Mutating a minibinder against an auxin-binding protein

The target is an auxin-binding protein from Pseudomonadota, possibly a single domain of it.

Target sequence: MNSENMTVDVSPEQKSTWGNFVVRLDHGTDTLPLNKMHKCTIEIVDKEGNPVDGAMIMVDGGMPAHGHGLPTVPKVTKNLGSGKYLVEGIKFSMPGMWQLTFHIHVNDEKDVVIFNFKV

Starting binder: MSAYMARQLRRWYNFFSEDVGLSKRQSRKFDRIYRRYLRKARKLDPEKNFTKLLKEMAKDFQKVLKE

Here is the predicted structure of the unmutated complex.
Amino acid sequence: MNSENMTVDVSPEQKSTWGNFVVRLDHGTDTLPLNKMHKCTIEIVDKEGNPVDGAMIMVDGGMPAHGHGLPTVPKVTKNLGSGKYLVEGIKFSMPGMWQLTFHIHVNDEKDVVIFNFKV
Amino acid sequence: MSAYMARQLRRWYNFFSEDVGLSKRQSRKFDRIYRRYLRKARKLDPEKNFTKLLKEMAKDFQKVLKE
């Protein structure tokens, strides 16, 4: 268990902070590009496992350990249906641990999910 | 505290507080929570625990919203 205190969770599936949503992130590739603009999809389901359409989603991120934000401004550009959203404009400008955060607003519910990546 | 960390704490505060019609009491609680987490973040090693700090702050804001 000691390594877990030093190891950041890099799972592509994460529960939102309050637990309203489970979010899965798919880069479409096994290897994250270094310093290259790319995209991913996210899938949002609620507590019952139903897809969440119509979410307002804001994207942010950076490198907490190095004090760097994202060099770009990623955004959801398409609602793909069935709880899936296209995120464009992602760029990891240097190797290391990055995070992406998705700020999710659906009706009256606000929640946030955090993903961590080793690039 | 790095500029990234400060920006994230502010953005999460803004996200949870905007467009929800906070009462005066809820607003004071939000300010207290934000100031508390700013103090914690200044003492934090940026290589450790920022994800955990953000999650804790979010839960504290969300508790206020559920009152």
């Amino acid at each position: 268990m000691n390594s877990e205190n030093m190891t950041v969770d890099v799972s592509p599936e994460q529960k939102s902070t309050w637990g309203n949503f489970v979010v899965r992130l798919d880069h479409g590739t096994d290897t994250l590009p270094l310093n290259k603009m790319h995209k991913c999809t996210i899938e949002i389901v609620d507590k019952e496992g139903n897809p969440v359409d119509g979410a307002m989603i804001m994207v942010d991120g950076g490198m907490p350990a190095h004090g760097h934000g994202l060099p770009t401004v990623p955004k959801v550009t398409k609602n793909l249906g069935s709880g899936k959203y296209l995120v464009e404009g992602i760029k990891f400008s240097m190797p290391g641990m990055w995070q992406l955060t998705f700020h999710i607003h659906v009706n009256d519910e606000k929640d946030v999910v955090i993903f961590n990546f080793k690039v | 505290m790095s500029a990234y960390m400060a920006r994230q704490l502010r953005r999460w505060y803004n996200f949870f507080s905007e467009d929800v019609g906070l009462s005066k009491r809820q607003s004071r609680k939000f300010d207290r929570i934000y100031r508390r987490y700013l103090r914690k973040a200044r003492k934090l090693d940026p290589e450790k625990n920022f994800t955990k700090l953000l999650k804790e702050m979010a839960k504290d804001f969300q508790k206020v919203l559920k009152e």

All structures here were modeled, so every effect on binding is a prediction rather than a measurement.

Y4→E/F16→A left the binder weaker in the predictions. Both mutations removed rings from helix 1. Binder Y4 had lain across target G61 to P64, G67 and H68 and hydrogen-bonded to Q99. Glutamate covered less of that patch and bonded to the target's G69 backbone instead. Alanine at 16 touched target W18 but gave up K110 and V112. Either loss could have been responsible, and the starting binder remained the working design.

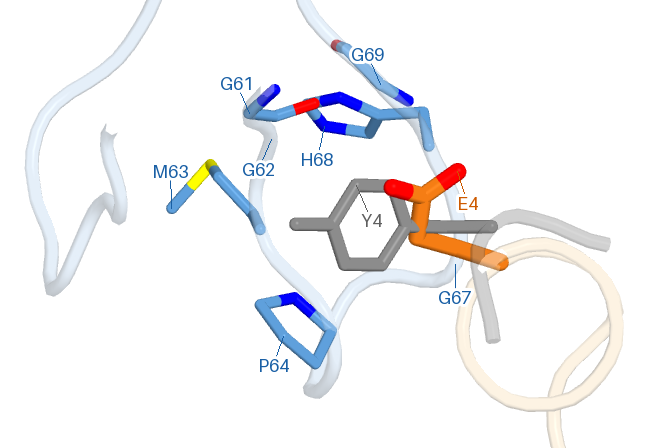
Y4→E by target G61 to P64 and G67 to G69, with the old side chain gray, the new one orange and target residues blue. Only one of the repeated predictions is pictured each time, with dashes for its possible hydrogen bonds; a bond that most other predictions lack is treated as absent in the text.

Incorporating K52→P was predicted to boost affinity, and this became the working design. Neither side chain at this helix 3 position made lasting contact with the target. Elsewhere, binder F15 and F16 gained target D111 and F16 also reached W18, while Y4 lost its bond to Q99. Proline restricts the backbone and may have reseated the helix, but the contacts don't establish that.

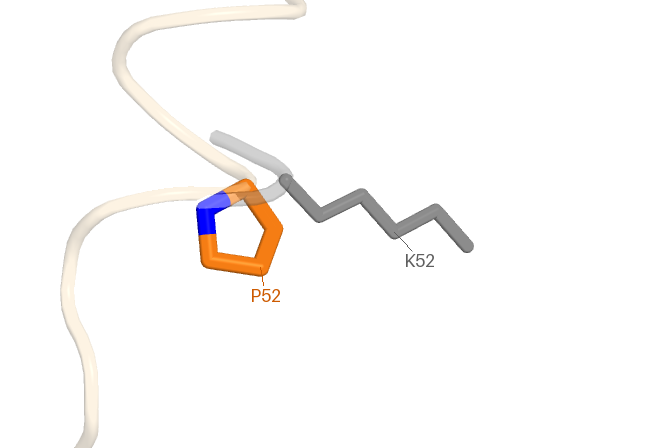
K52→P, with no target residue near enough to draw.

Bearing P46→Y/F50→Y/Q62→I, all in helix 3, the binder was predicted to bind much less strongly. Neither tyrosine settled against the target. Binder Q62 had hydrogen-bonded to the backbone of target W18, and isoleucine still touched that residue but had no polar group to make the bond. That was a plausible cause, though the tyrosines could also have contributed.

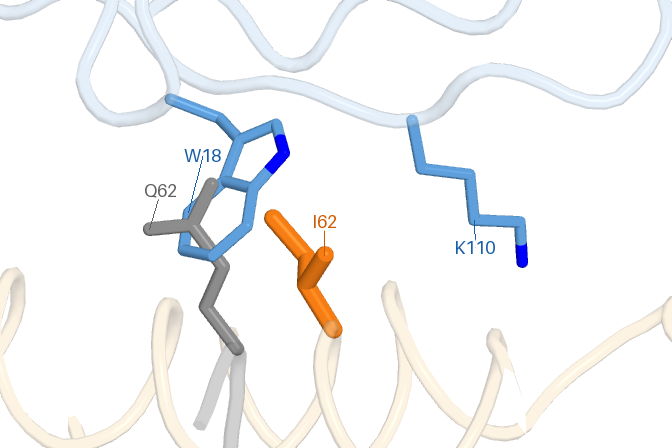
Q62→I beside target W18 and K110.

With W12→I/K48→L/Q62→K in place, the binder appeared in the models to outbind the working design, and replaced it. In helix 1, isoleucine only grazed target H103 and V112, where tryptophan had rested against both and I114. In helix 3, leucine found new contacts with target M6 and T7, and lysine preserved the bond to the W18 backbone. The added hydrophobic contact may have helped, but no mutation was tested alone.

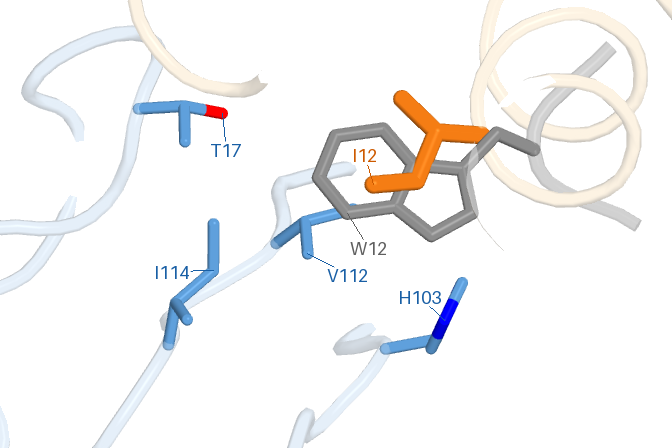
W12→I near target T17, H103, V112 and I114.

F15→L/F61→E left a much weaker predicted binder, and the pair was dropped. The ring of binder F15 had spread over target H103, H105 and K110 to V112, with its backbone bonded to K110. Leucine kept only a contact with K110, suggesting that this stretch of strand suits a broad, flat side chain. Binder position 61 merely brushed target W18 before and after, although a charge there might have disturbed the binder's own fold.

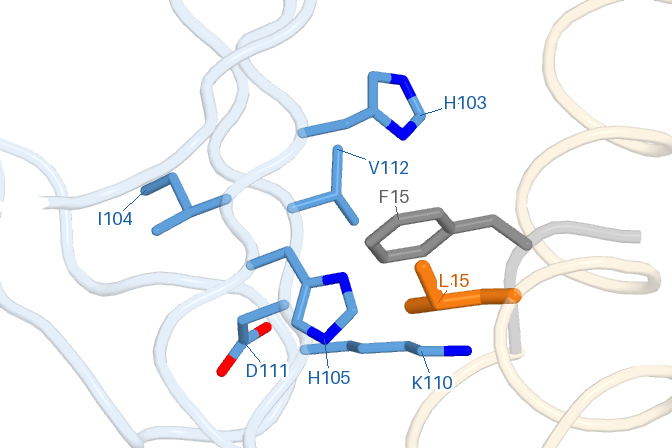
F15→L by target H103 to H105 and K110 to V112.

Incorporating K62→V reduced predicted affinity sharply. Valine still sat against target W18 but could not hydrogen-bond to its backbone, and binder F16 lost contact with W18 too. Since this mutation came alone, it was good evidence that position 62 needs a long side chain with a hydrogen-bond donor at its tip, as both glutamine and lysine have. The lysine stayed.

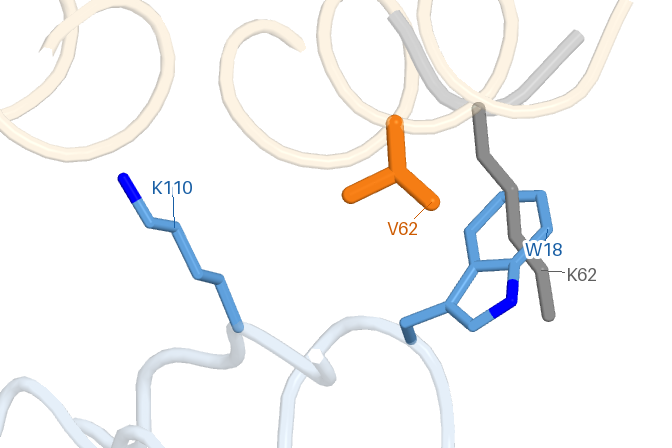
K62→V beside target W18 and K110.

Bearing M5→Y/E47→A/F61→Y, the binder was expected to bind far less strongly, and the modeling could not place it reliably. In the working design, binder M5 in helix 1 had touched target P64, while in helix 3, E47 had met A65 and M97 and F61 had skimmed W18. Without a trustworthy new pose, the contacts could not explain the drop.

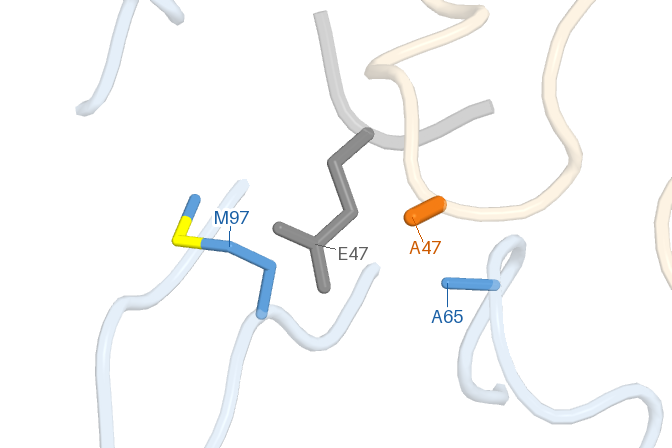
E47→A near target A65 and M97, with the variant laid onto the earlier design's pose.

With S2→M/L48→I in place, the binder appeared to underperform the working design in the models. Binder S2, in the N-terminal loop, had hydrogen-bonded to the backbone of target P64, whereas methionine held on to nothing. Isoleucine, which branches closer to the backbone than leucine, traded target M6 and T7 for N5. Either the missing bond or the altered fit could have been the cost.

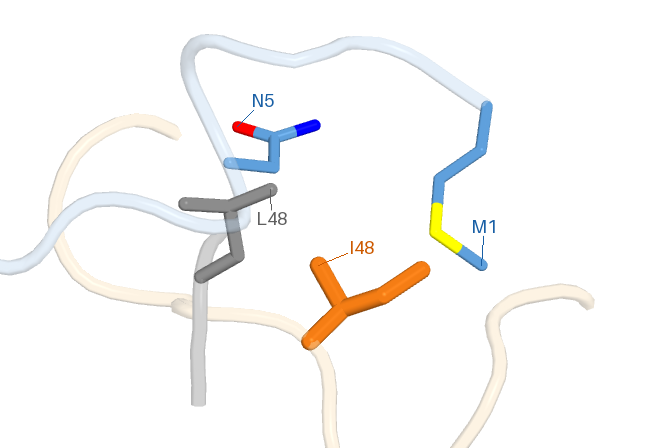
L48→I near target M1 and N5, with the old binder laid onto the new pose.

V20→A left the binder about equally good by prediction, so the working design stood. This binder residue, in the loop after helix 1, had only a glancing contact with target K110 as either valine or alanine. The two extra methyl groups apparently added little.

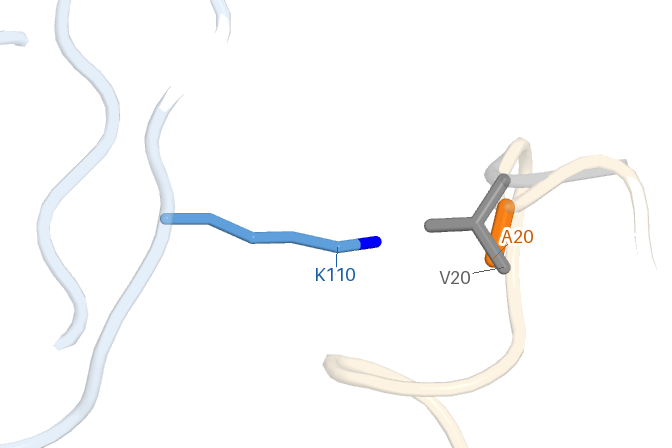
V20→A beside target K110.

Incorporating Y4→R/F15→Y was predicted to reduce affinity greatly. Arginine at 4 touched only target G69, abandoning the glycine-rich patch and the Q99 bond, and binder R7 lost its salt bridge to target D60. Tyrosine at 15 kept most of the old contacts, losing target H105 but bonding to the I104 backbone. Position 4 therefore looked the likelier culprit, perhaps because a flexible, charged chain covers exposed backbone less well than a ring.

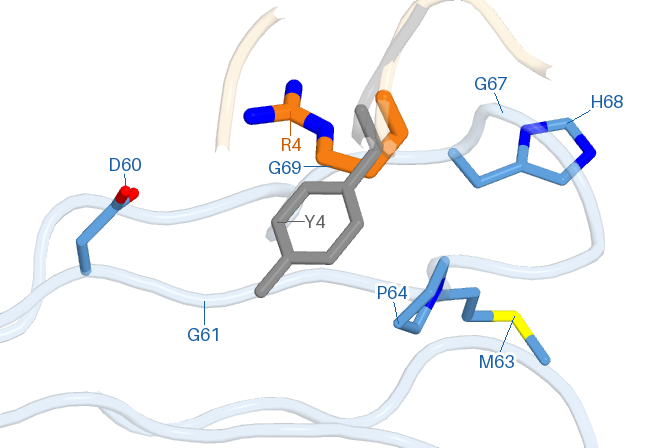
Y4→R by target D60, G61, M63, P64 and G67 to G69.

Bearing L65→A, the binder was predicted to bind with roughly unchanged strength, and the mutation was not kept. Both side chains touched target W18 from the end of helix 3, so leucine's extra bulk seemed unnecessary at this edge of the interface.

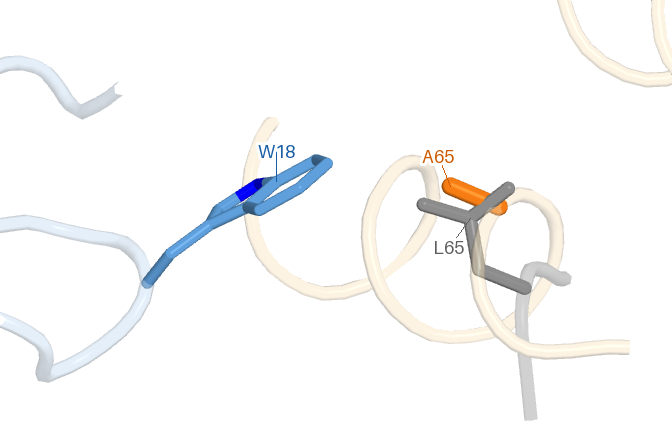
L65→A beside target W18.

With S27→K in place, the modeled binder appeared to about match the working design, which stayed as it was. Binder position 27 lies in helix 2, and neither residue engaged the target, so the added charge had no evident partner there.

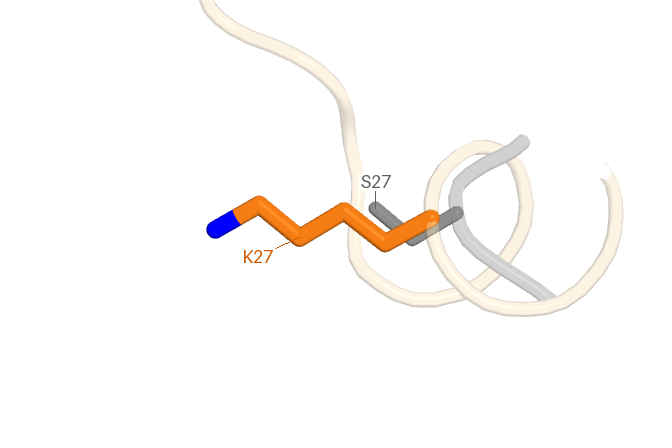
S27→K, with no target residue close enough to show.

R11→K/K62→L left the binder far weaker in the predictions. Lysine at 11, in helix 1, retained the salt bridge to target D60 but lost arginine's contact with H103. Leucine at 62 touched target W18 without bonding to its backbone, and binder A58 lost its own backbone bond to W18. Given the valine result, position 62 could have accounted for the drop, though a cost from R11→K was not excluded.

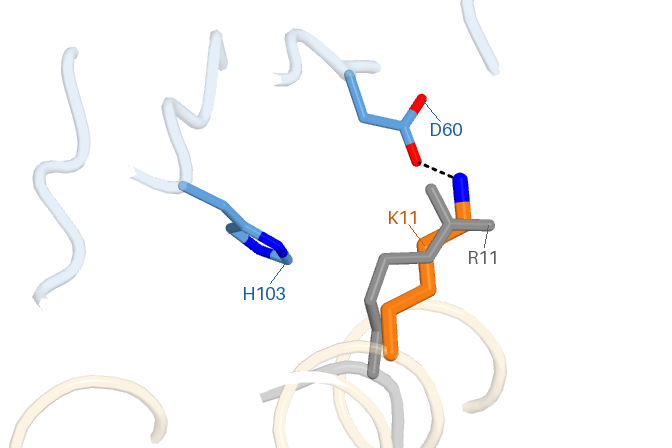
R11→K beside target D60 and H103.

Incorporating S2→N/N49→G raised predicted affinity, and both were carried into the working design. Asparagine kept serine's bond to the target's P64 backbone and also reached G67. Nearby, binder Y4 gained a bond to the target's G62 backbone and contact with H68. Binder position 49, in helix 3, stayed clear of the target. A snugger N-terminus was a reasonable explanation, but an indirect effect of the glycine was also possible.

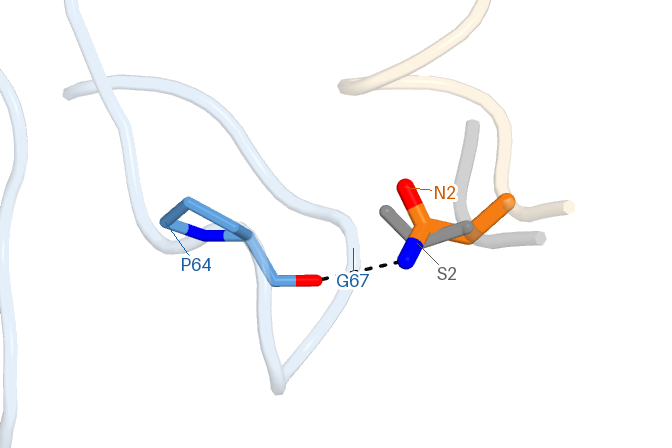
S2→N beside target P64 and G67.

Bearing R7→H, the binder was expected to bind about as strongly as before, so arginine stayed. Histidine replaced the salt bridge from helix 1 to target D60 with a hydrogen bond. A polar partner seemed sufficient here, possibly because binder R11 still supplied a positive charge to the same aspartate.

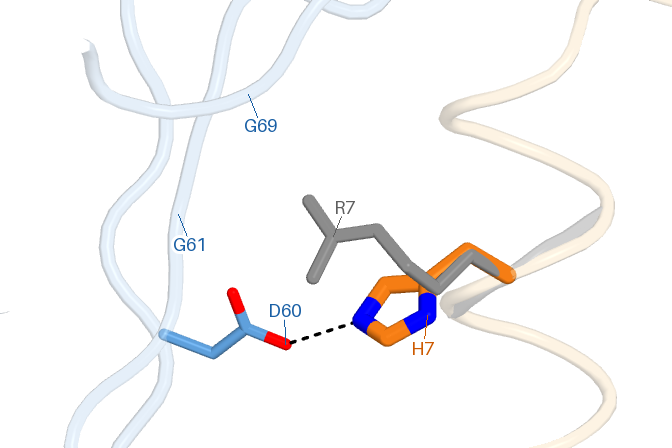
R7→H near target D60, G61 and G69.

With F16→L/K55→Y in place, the binder appeared roughly level with the working design in the models, and neither was adopted. Leucine kept target W18 and V112 but lost K110 and D111. In helix 3, tyrosine rested against target T17 and I114, which lysine had only grazed, and bonded to the K15 backbone. A loss and a gain may have cancelled, or both may have been minor.

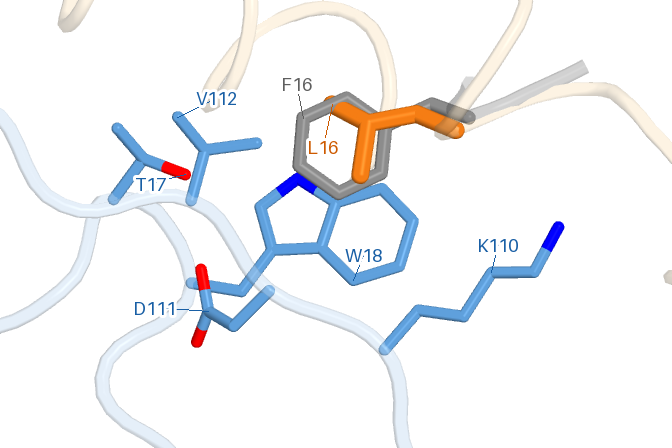
F16→L among target T17, W18 and K110 to V112.

A58→K left a much weaker predicted binder and was set aside. From helix 3, alanine had sat against target T17, its backbone bonded to W18. Lysine kept both interactions and added target V112, yet distant binder Y4 lost its G62 backbone bond and its packing with Q99. A long, charged side chain in this close-fitting spot may have nudged the whole binder out of position.

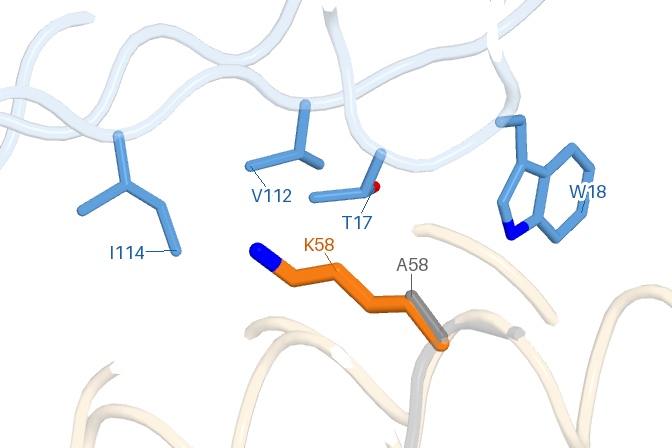
A58→K among target T17, W18, V112 and I114.

Incorporating Y4→R/R11→Y/E47→W lowered predicted affinity steeply. Arginine at 4 now formed a salt bridge with target D60 but lost G62 to P64 and Q99. Tyrosine at 11 exchanged its D60 salt bridge for contact with H103, and binder Q8 also let go of D60. Tryptophan at 47 added target A65 to its M97 contact. The new interactions apparently did not repay the lost ones, though blame could not be assigned to one mutation.

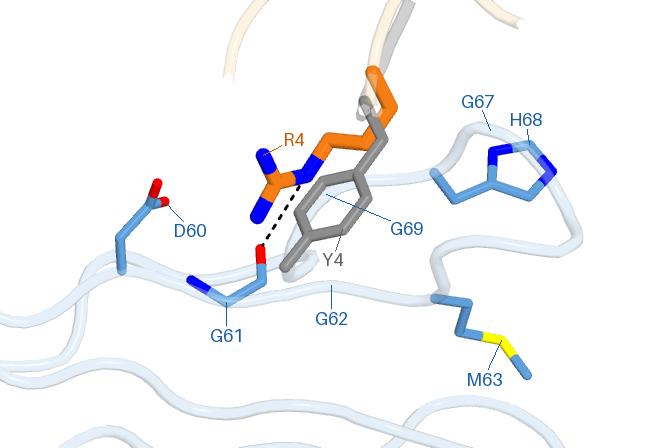
Y4→R by target D60 to M63 and G67 to G69.

The best design overall combined S2→N/W12→I/K48→L/N49→G/K52→P/Q62→K. It was predicted to bind far better than the starting binder, with a confidently modeled interface.

Final binder: MNAYMARQLRRIYNFFSEDVGLSKRQSRKFDRIYRRYLRKARKLDPELGFTPLLKEMAKDFKKVLKE

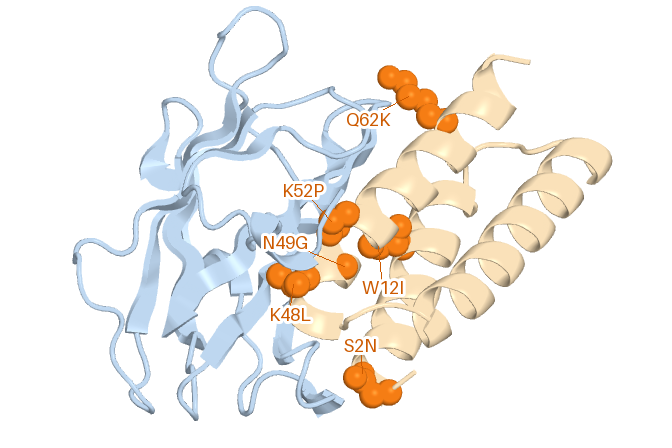
The final complex, with the target pale blue, the binder pale orange and side chains that differ from the start as orange spheres.

For this target, the predictions favor aromatic rings on helix 1: binder Y4 over target G61 to G69 and Q99, and F15 over H103, H105 and K110 to V112. Every design replacing either fared worse, although always alongside other mutations. They also favor a small polar residue at binder position 2 to bond to the target's P64 backbone, and polar or positive partners for target D60 at binder positions 7, 8 and 11. Arginine is the safest choice at 11, while histidine can serve at 7.

On helix 3, the clearest predicted preferences are a long hydrogen-bond donor at 62 for the target's W18 backbone, a small residue at 58 against target T17, and proline over lysine at 52, for reasons the contacts leave open. Leucine at 48 against target M6 and T7 and hydrophobic residues at 12 and 16 near target V112 fit the best models, on less direct evidence. Binder positions 20, 27 and 65 tolerated the mutations tried. The predictions argue against aliphatic side chains at 62, lysine at 58 and, less certainly, a charged residue in place of binder Y4.